Researcher: The target is the urease accessory protein UreE from Hyphomicrobiales.

Target sequence: MSIISSIIGHVADLKNPKKIDMLELTSEERVSPHFAATTQLGRQLRVSFPRGAELQDGDVLCFDDETAVVVKAKDEDLLFLKPGDDRIAWWAACYQLGNFHRPARFREDGILTPDDPLAAQMLHRLGIAIEHVCAPFVGRRFGAAGAHHQHDHETDAHHAARHHDH

Starting minibinder sequence: MFEFISAEEAAEKFGVDPDQIDRLNQNGRSIVQVGKYEDGRLIAELLAIRIGDNEYQYFVEEYQ

Computed backbone of the complex, before any changes:
């Protein structure tokens, strides 16, 4: 079993990878500071990062014998919410998502949240336009694991390995 | 296991070029997968790794 405490880099920047072994992860797994996983080829990994880190699509966890183990962000069933003409309804919807304890990812054009029938019914009753999408749950996030960063892996990856030495 | 292939081989096997991959990659992903089917059965998969604007490196896995 391999123990992973830092990211080697991004797969696009690797020199001459010959083989790719994928690790497909949900958004919940990608933000988790500790988890065990098995790659497509059966390699067992234990991932251990500091809080606030997020594994990104294309992150390389290890690279040996010309084979790179690469993270792929898994498609998930999501709701995509867009604001309409009724701004108070929009503010109420955002507030109610918090009351439902729903995680959210923020974009310029709306909000992604995991698909949930009760949340969908609430949004519909408020008159919010929603779209059901199957896509990676990515985007700007706040709160969880203390992070308010937009591009956070370079900083967190740099500090993760050093904080665990002691 | 996905193994490296040239862009020429990817085009020949999967009929794709970077413009087609860009259209499939509406979510801006680093990794785009393209399946090849025969009689409804998945027989091969292509990984297109985005290394720049309209630029990809390719890997293939073939199934029996």
């Amino acid at each position: 079993m391999s123990i992973i405490s830092s990211i080697i880099g991004h797969v696009a920047d690797l020199k001459n990878p010959k083989k790719i072994d994928m690790l497909e992860l949900t958004s919940e797994e990608r933000v988790s500071p500790h988890f065990a996983a098995t790659t497509q080829l059966g390699r067992q990994l234990r991932v251990s990062f500091p809080r606030g880190a997020e594994l990104q699509d294309g992150d390389v966890l290890c690279f040996d014998d010309e084979t790179a183990v690469v993270v792929k962000a898994k498609d998930e069933d999501l709701l995509f919410l867009k604001p309409g003409d009724d701004r108070i309804a929009w503010w109420a919807a955002c507030y109610q998502l918090g009351n439902f304890h729903r995680p959210a990812r923020f974009r310029e054009d709306g909000i992604l949240t995991p698909d949930d029938p009760l949340a969908a019914q609430m949004l519909h009753r408020l008159g919010i336009a929603i779209e059901h999408v199957c896509a990676p749950f990515v985007g700007r996030r706040f709160g969880a694991a203390g992070a308010h960063h937009q591009h956070d892996h370079e900083t967190d990856a740099h500090h993760a390995a050093r904080h665990h030495d002691h | 296991m996905f193994e490296f292939i040239s862009a020429e081989e990817a085009a020949e096997k999967f009929g794709v070029d970077p413009d087609q991959i860009d259209r499939l990659n509406q979510n801006g992903r680093s990794i785009v997968q393209v399946g090849k089917y025969e009689d409804g059965r998945l027989i091969a998969e292509l990984l297109a790794i985005r290394i720049g604007d309209n630029e990809y490196q390719y890997f293939v896995e073939e199934y029996q």

Modeller: All structures and effects on binding here are computed predictions, with no measurement behind them.

Researcher: What does Phe4→Leu/Arg29→Ser/Arg50→Lys do to the binder?

Modeller: Phe4 lies against target Lys18, their backbones hydrogen-bonded, and Arg50 grazes target Ala12. Loop residue Arg29 contacts the target's Asp75, Ala73 and Pro136, but sits near its positive Lys72. This mutant is strongly favored by the calculation and becomes the baseline. Leu4 and Lys50 keep the old contacts, while Ser29 gives up a salt bridge to Asp75, and binder Ile31 gains a backbone hydrogen bond to Lys72. Relief of charge repulsion may help, though no mutation can be credited separately.

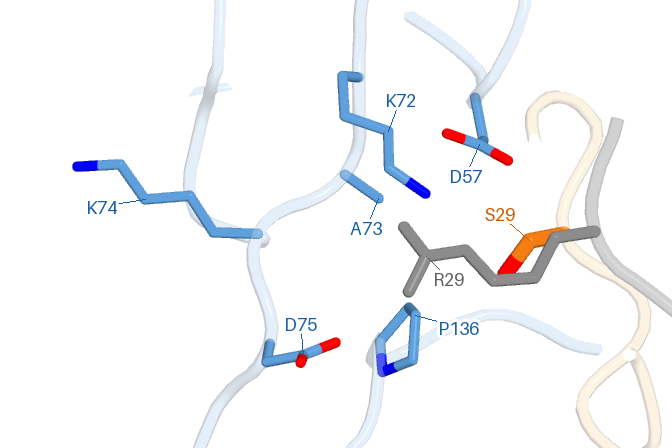
Arg29→Ser near target Lys72, Asp75 and Pro136, with the old side chain gray, the new one orange and target residues blue. Only one of the repeated predictions is pictured each time, with dashes for its possible hydrogen bonds; the text goes by what most predictions agree on, which may be fewer bonds.

Researcher: What about Glu61→Arg, on the binder's fourth strand?

Modeller: Glu61 has no stable target contact in the baseline. The mutant is expected to be a much weaker binder. Arg61 hydrogen-bonds to target Gln40, but binder Ile31 shifts its packing from target Val70 to Lys72. The new bond may not repay that lost hydrophobic contact.

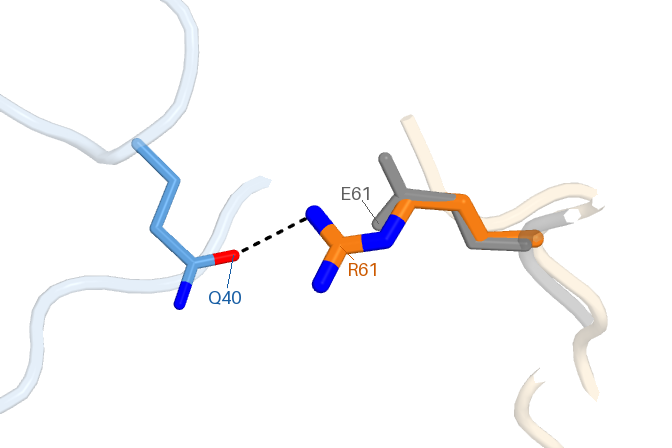
Glu61→Arg beside target Gln40.

Researcher: And Met1→Tyr/Gln33→Met/Ile49→Lys?

Modeller: Met1 rests on target Lys19 and Leu41, Gln33 skims target Met22 and Lys72, and Ile49 covers target Val11 and Ala12. The calculation strongly disfavors the combination and finds no reliable placement for it. A charge facing a nonpolar patch is one plausible cause.

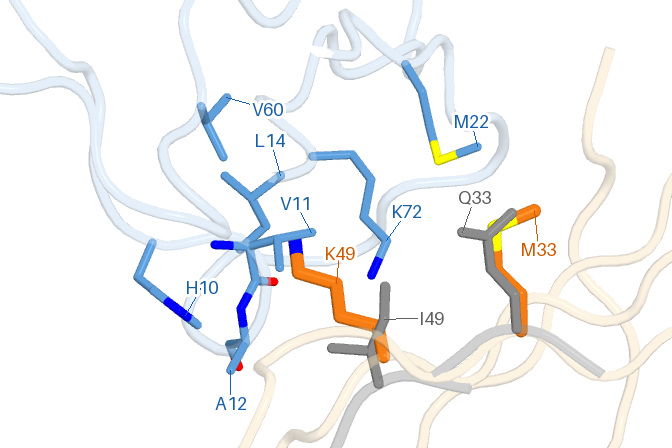
Gln33→Met/Ile49→Lys laid onto the baseline pose, near target Val11, Ala12, Met22 and Lys72.

Researcher: What does Met1→Tyr do alone?

Modeller: It replaces the flexible terminal side chain lying on target Lys19 and Leu41, and is expected to give a much weaker binder. Tyr1 reaches the same two residues, so the local contacts do not explain this, although binder Ile31 again leaves target Val70. The preceding result therefore need not come from Lys49.

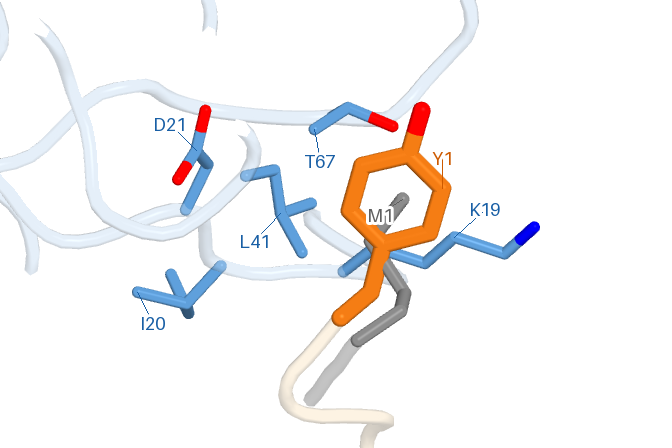
Met1→Tyr beside target Lys19 and Leu41.

Researcher: How does Met1→Arg/Glu3→Val/Leu4→Ile fare?

Modeller: Met1 touches target Lys19 and Leu41, Glu3 brushes target Lys18 and Lys19, and Leu4 pairs with the Lys18 backbone. This mutant is heavily disfavored by the calculation, and its bound arrangement is uncertain. Adding a positive charge and removing a negative one beside two target lysines could be costly.

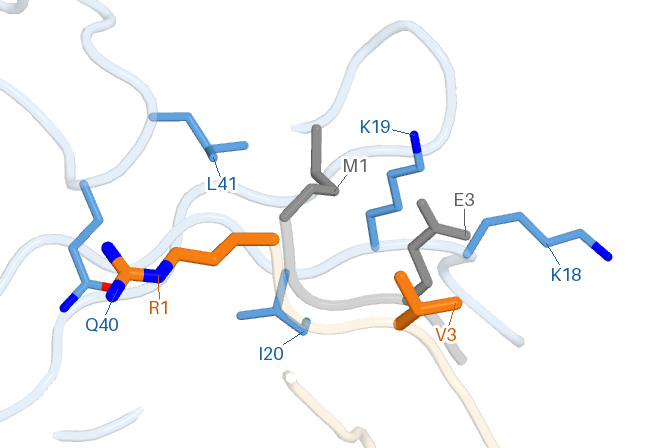
Met1→Arg/Glu3→Val near target Lys18, Lys19 and Leu41.

Researcher: What happens with Phe2→Ile/Ser29→Thr/Gln57→Leu?

Modeller: Phe2 pairs with the backbone of target Ile20 and leans on target Met22. Ser29 lightly touches target Asp57, Lys72 and Pro136, and Gln57 meets target Pro17. A far weaker binder is expected, with no trustworthy docking. Losing the aromatic ring against Met22 may matter, but the three effects cannot be separated.

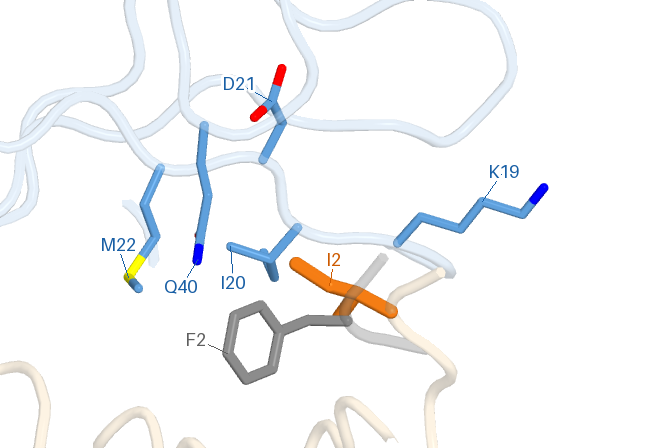
Phe2→Ile laid onto the baseline pose, near target Ile20, Met22 and Gln40.

Researcher: And Glu61→His?

Modeller: The glutamate has no lasting partner on the target, and the calculation disfavors this replacement. His61 finds no partner either, though binder Asn27 gains a hydrogen bond to target Arg107. Both histidine and arginine remove a negative charge, which may be useful in a way direct contacts do not reveal.

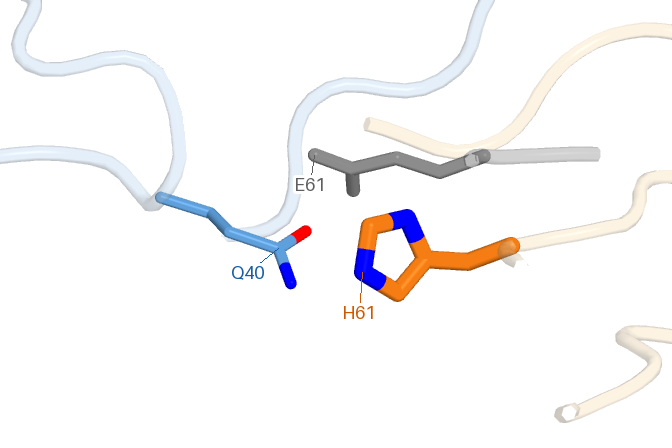
Glu61→His near target Gln40.

Researcher: What about Leu47→Ala, on the binder's third strand?

Modeller: Leu47 presses against target Ile20 and Met22. The mutant is expected to be a stronger binder and becomes the baseline. Ala47 hardly reaches Met22, but binder Ile31 and Gln33 now settle against it, and binder Ser30 gains a hydrogen bond to target Asp57. The smaller side chain probably lets its neighbors fit more closely.

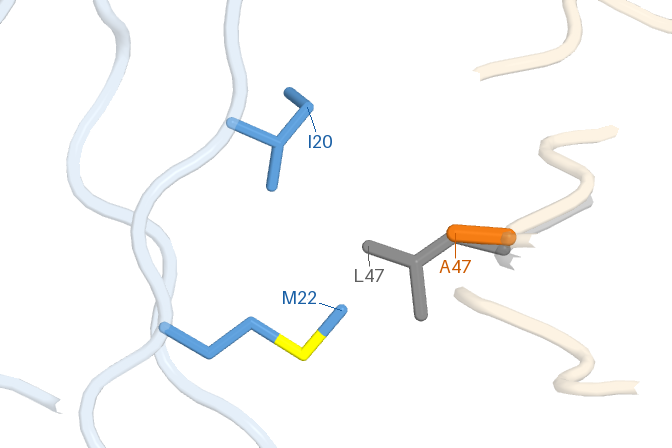
Leu47→Ala beside target Ile20 and Met22.

Researcher: How about Ile31→Gln?

Modeller: This loop isoleucine sits against target Met22 and Val70, with its backbone hydrogen-bonded to target Lys72. The calculation strongly disfavors glutamine and cannot place the mutant with confidence. A polar amide likely suits this hydrophobic patch poorly, since burying it costs hydrogen bonds to water.

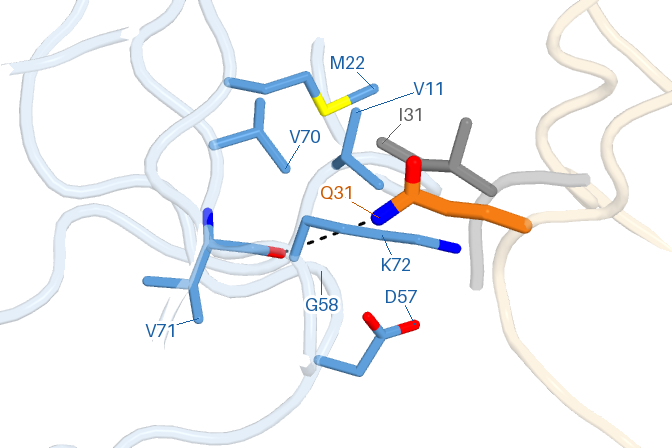
Ile31→Gln among target Met22, Val70 and Lys72.

Researcher: And Gln33→Ser, on the binder's second strand?

Modeller: Gln33 now lies on target Met22. With serine, the design is expected to be a weaker binder. Ser33 only grazes target Lys72, and the binder's loop rearranges, gaining some contacts but losing packing on target Val70 and Pro136. Serine seems too short to cover Met22.

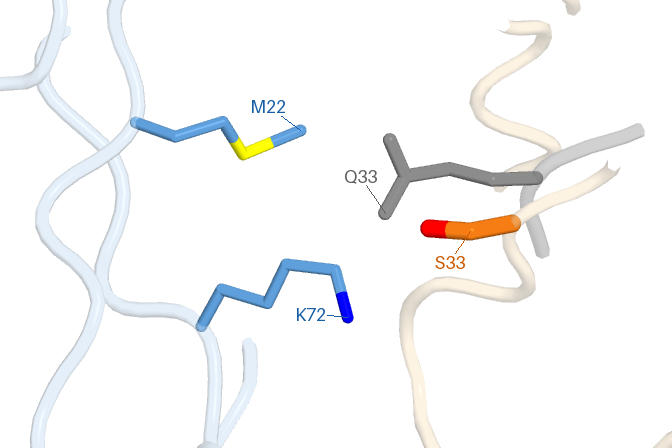
Gln33→Ser near target Met22 and Lys72.

Researcher: What does Ile49→Trp do?

Modeller: Ile49, on the third strand, fits against target Val11, Ala12 and Ile20. The mutation is strongly disfavored by the calculation, and no dependable complex emerges. Tryptophan is also hydrophobic, so its bulk is the likelier problem.

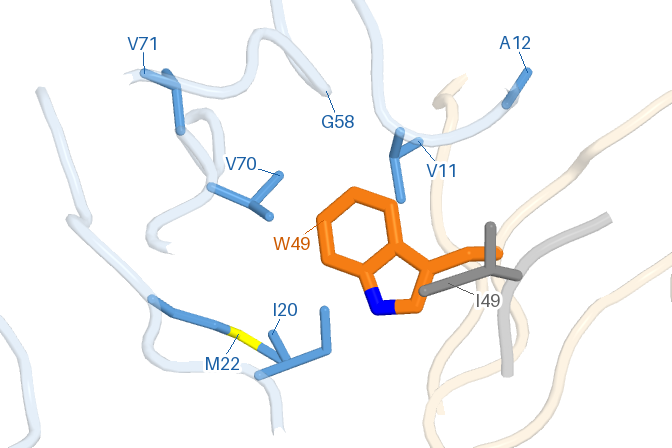
Ile49→Trp among target Val11, Ala12 and Ile20.

Researcher: And next door, Lys50→Met?

Modeller: Lys50 makes only glancing contact with target Ala12. The mutant is expected to be a much weaker binder. Met50 touches Ala12 just as lightly, but binder Ser30, Ile31 and Gln33 lose contacts with target Asp57, Val70 and Met22, respectively. The effect appears indirect, as the local contact does not explain it.

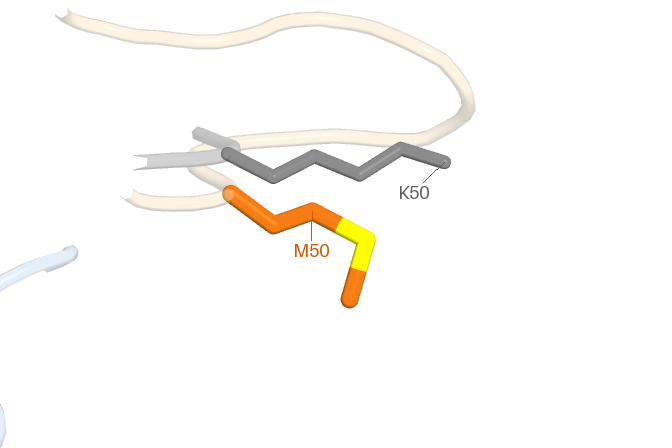
Lys50→Met, with no target residue close enough to be drawn.

Researcher: What about Ser29→Asp?

Modeller: Ser29 sits at the fringe of target Asp57, Lys72, Pro136 and Val138. The calculation disfavors the change. Asp29 forms a salt bridge with Lys72 but also approaches the negative Asp57. With both charges nearby on the target, aspartate and the original arginine each meet a like charge, which may be why neutral serine suits this spot.

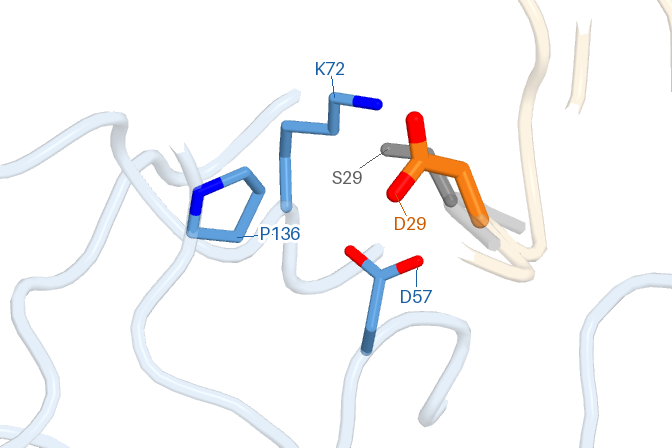
Ser29→Asp near target Asp57, Lys72 and Pro136.

Researcher: How does Met1→Gln/Gln57→Met/Phe59→Leu fare?

Modeller: Met1 contacts target Lys19 and Leu41, Gln57 rests on target Pro17, and Phe59 spans the target from Pro17 to Ile20. A much weaker binder is expected, and its position on the target is unresolved. Leucine may not cover what the flat ring does, though either accompanying mutation could contribute.

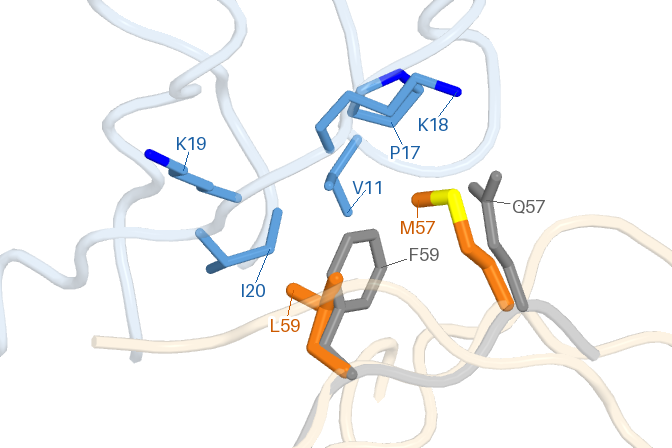
Gln57→Met/Phe59→Leu laid onto the baseline pose, along target Pro17, Lys18, Lys19 and Ile20.

Researcher: And Leu4→Tyr/Gln33→Val/Gln57→Arg?

Modeller: The old residues lie against target Lys18, Met22 and Pro17, respectively. The calculation heavily disfavors this mutant, leaving no reliable contacts to read. Valine may fall short of Met22, or arginine may be repelled by the target's nearby lysines, but neither effect is isolated.

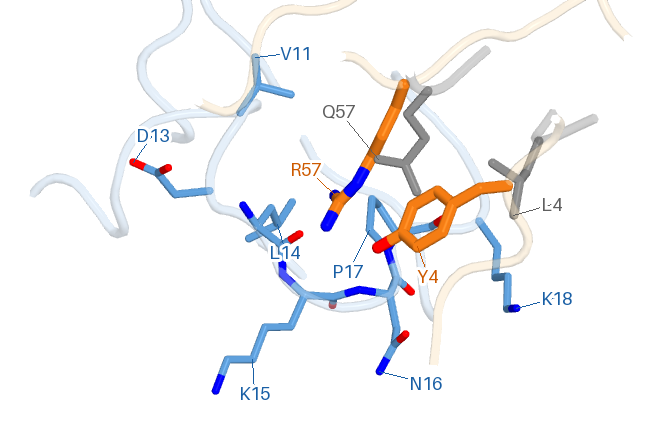
Leu4→Tyr/Gln57→Arg laid onto the baseline pose, near target Lys15, Pro17 and Lys18.

Researcher: What happens with Glu3→Pro/Gln33→Trp/Ile49→Met?

Modeller: Glu3 skims target Lys18 and Lys19, Gln33 meets target Met22, and Ile49 covers target Val11, Ala12 and Ile20. This is expected to be a far weaker binder, without a well-defined binding mode. Proline could distort the strand that pairs with the target, while the other mutations could upset the packing.

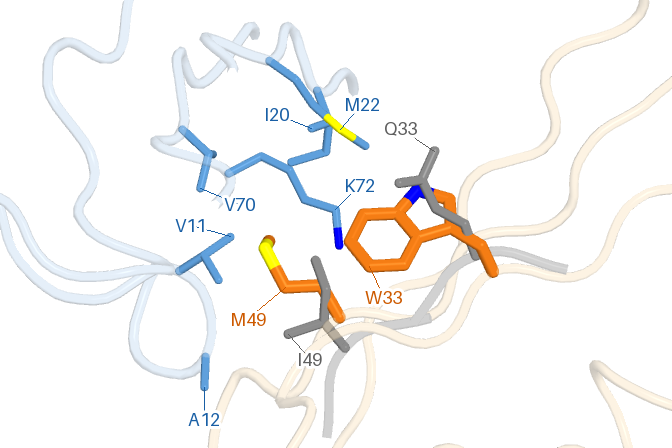
Gln33→Trp/Ile49→Met laid onto the baseline pose, near target Val11, Ile20, Met22 and Lys72.

Researcher: What about Ala47→Gly?

Modeller: Ala47 only just touches target Met22. Glycine is strongly disfavored by the calculation. It holds no target contact, binder Phe2 loses its packing on target Ile20, and binder Ile31 comes off target Val70. Glycine's flexibility may loosen the sheet, so alanine looks like a balance between crowding and too little support.

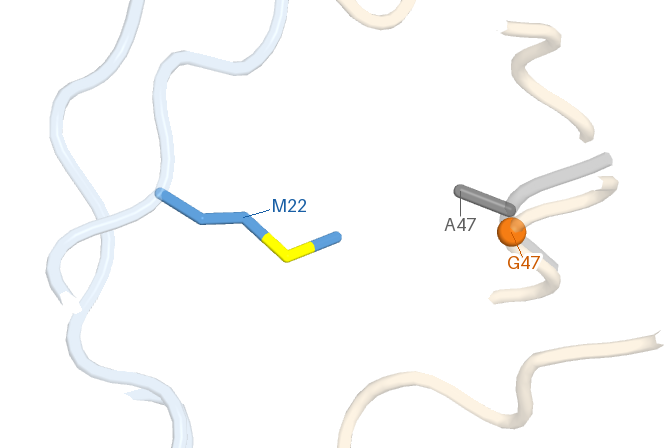
Ala47→Gly beside target Met22.

Researcher: And Asn27→Gly?

Modeller: Asn27, in a binder loop, leans on target Pro136. The mutant is expected to be a weaker binder. Gly27 merely brushes target Val138, suggesting that a side chain is needed to hold the Pro136 contact.

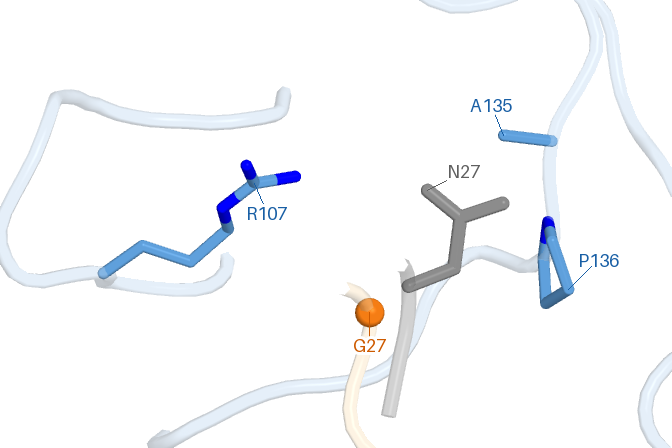
Asn27→Gly near target Arg107, Ala135 and Pro136.

Researcher: What does Asn27→Tyr do?

Modeller: It replaces the same asparagine on target Pro136. The calculation favors this mutant, which becomes the baseline. Tyr27 spreads over target Leu112, Ala135 and Pro136, and the backbone of binder Gln26 gains a hydrogen bond to target Arg107. The broader nonpolar contact plausibly outweighs the loss of binder Ile31's backbone bond to target Lys72.

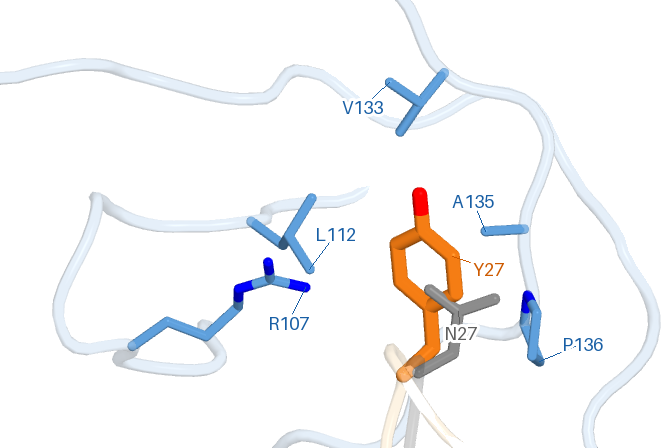
Asn27→Tyr among target Arg107, Leu112, Ala135 and Pro136.

Researcher: Which design comes out best overall?

Modeller: The one carrying Phe4→Leu/Asn27→Tyr/Arg29→Ser/Leu47→Ala/Arg50→Lys. It is expected to be a much stronger binder than the starting design, and its interface is predicted with confidence.

Its sequence is: MFELISAEEAAEKFGVDPDQIDRLNQYGSSIVQVGKYEDGRLIAELAAIKIGDNEYQYFVEEYQ

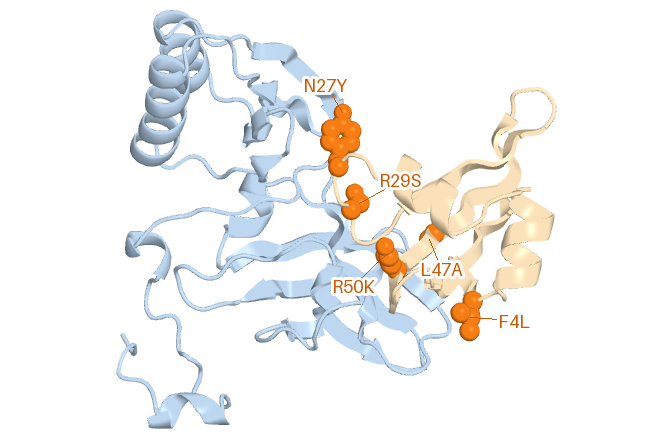
The whole final complex, with the target pale blue, the binder pale orange and the side chains that differ from the start as orange spheres.

Researcher: So what does this target want from a binder?

Modeller: The predictions favor a first strand whose Phe2 and Leu4 pair with the backbone of target Ile20 and Lys18, with methionine at binder position 1 and Phe59 lying along target Pro17 to Ile20. They favor medium-sized hydrophobic side chains in the middle: Ile31 on target Met22 and Val70, and Ile49 on target Val11 and Ala12. Alanine at binder position 47 appears to leave room for Ile31 and the long Gln33 to reach Met22. In the binder's loop, they favor an aromatic residue at 27 against target Leu112, Ala135 and Pro136, and a small neutral one at 29, while Ser30 hydrogen-bonds to target His10 and Asp57.

On the binder, the predictions argue against glycine at 27 or 47, a charge at 29, a polar residue at 31, a short one at 33, and large rings at 1 or 49. They also favor keeping Lys50 and Glu61, so a residue with little target contact is not necessarily free to change.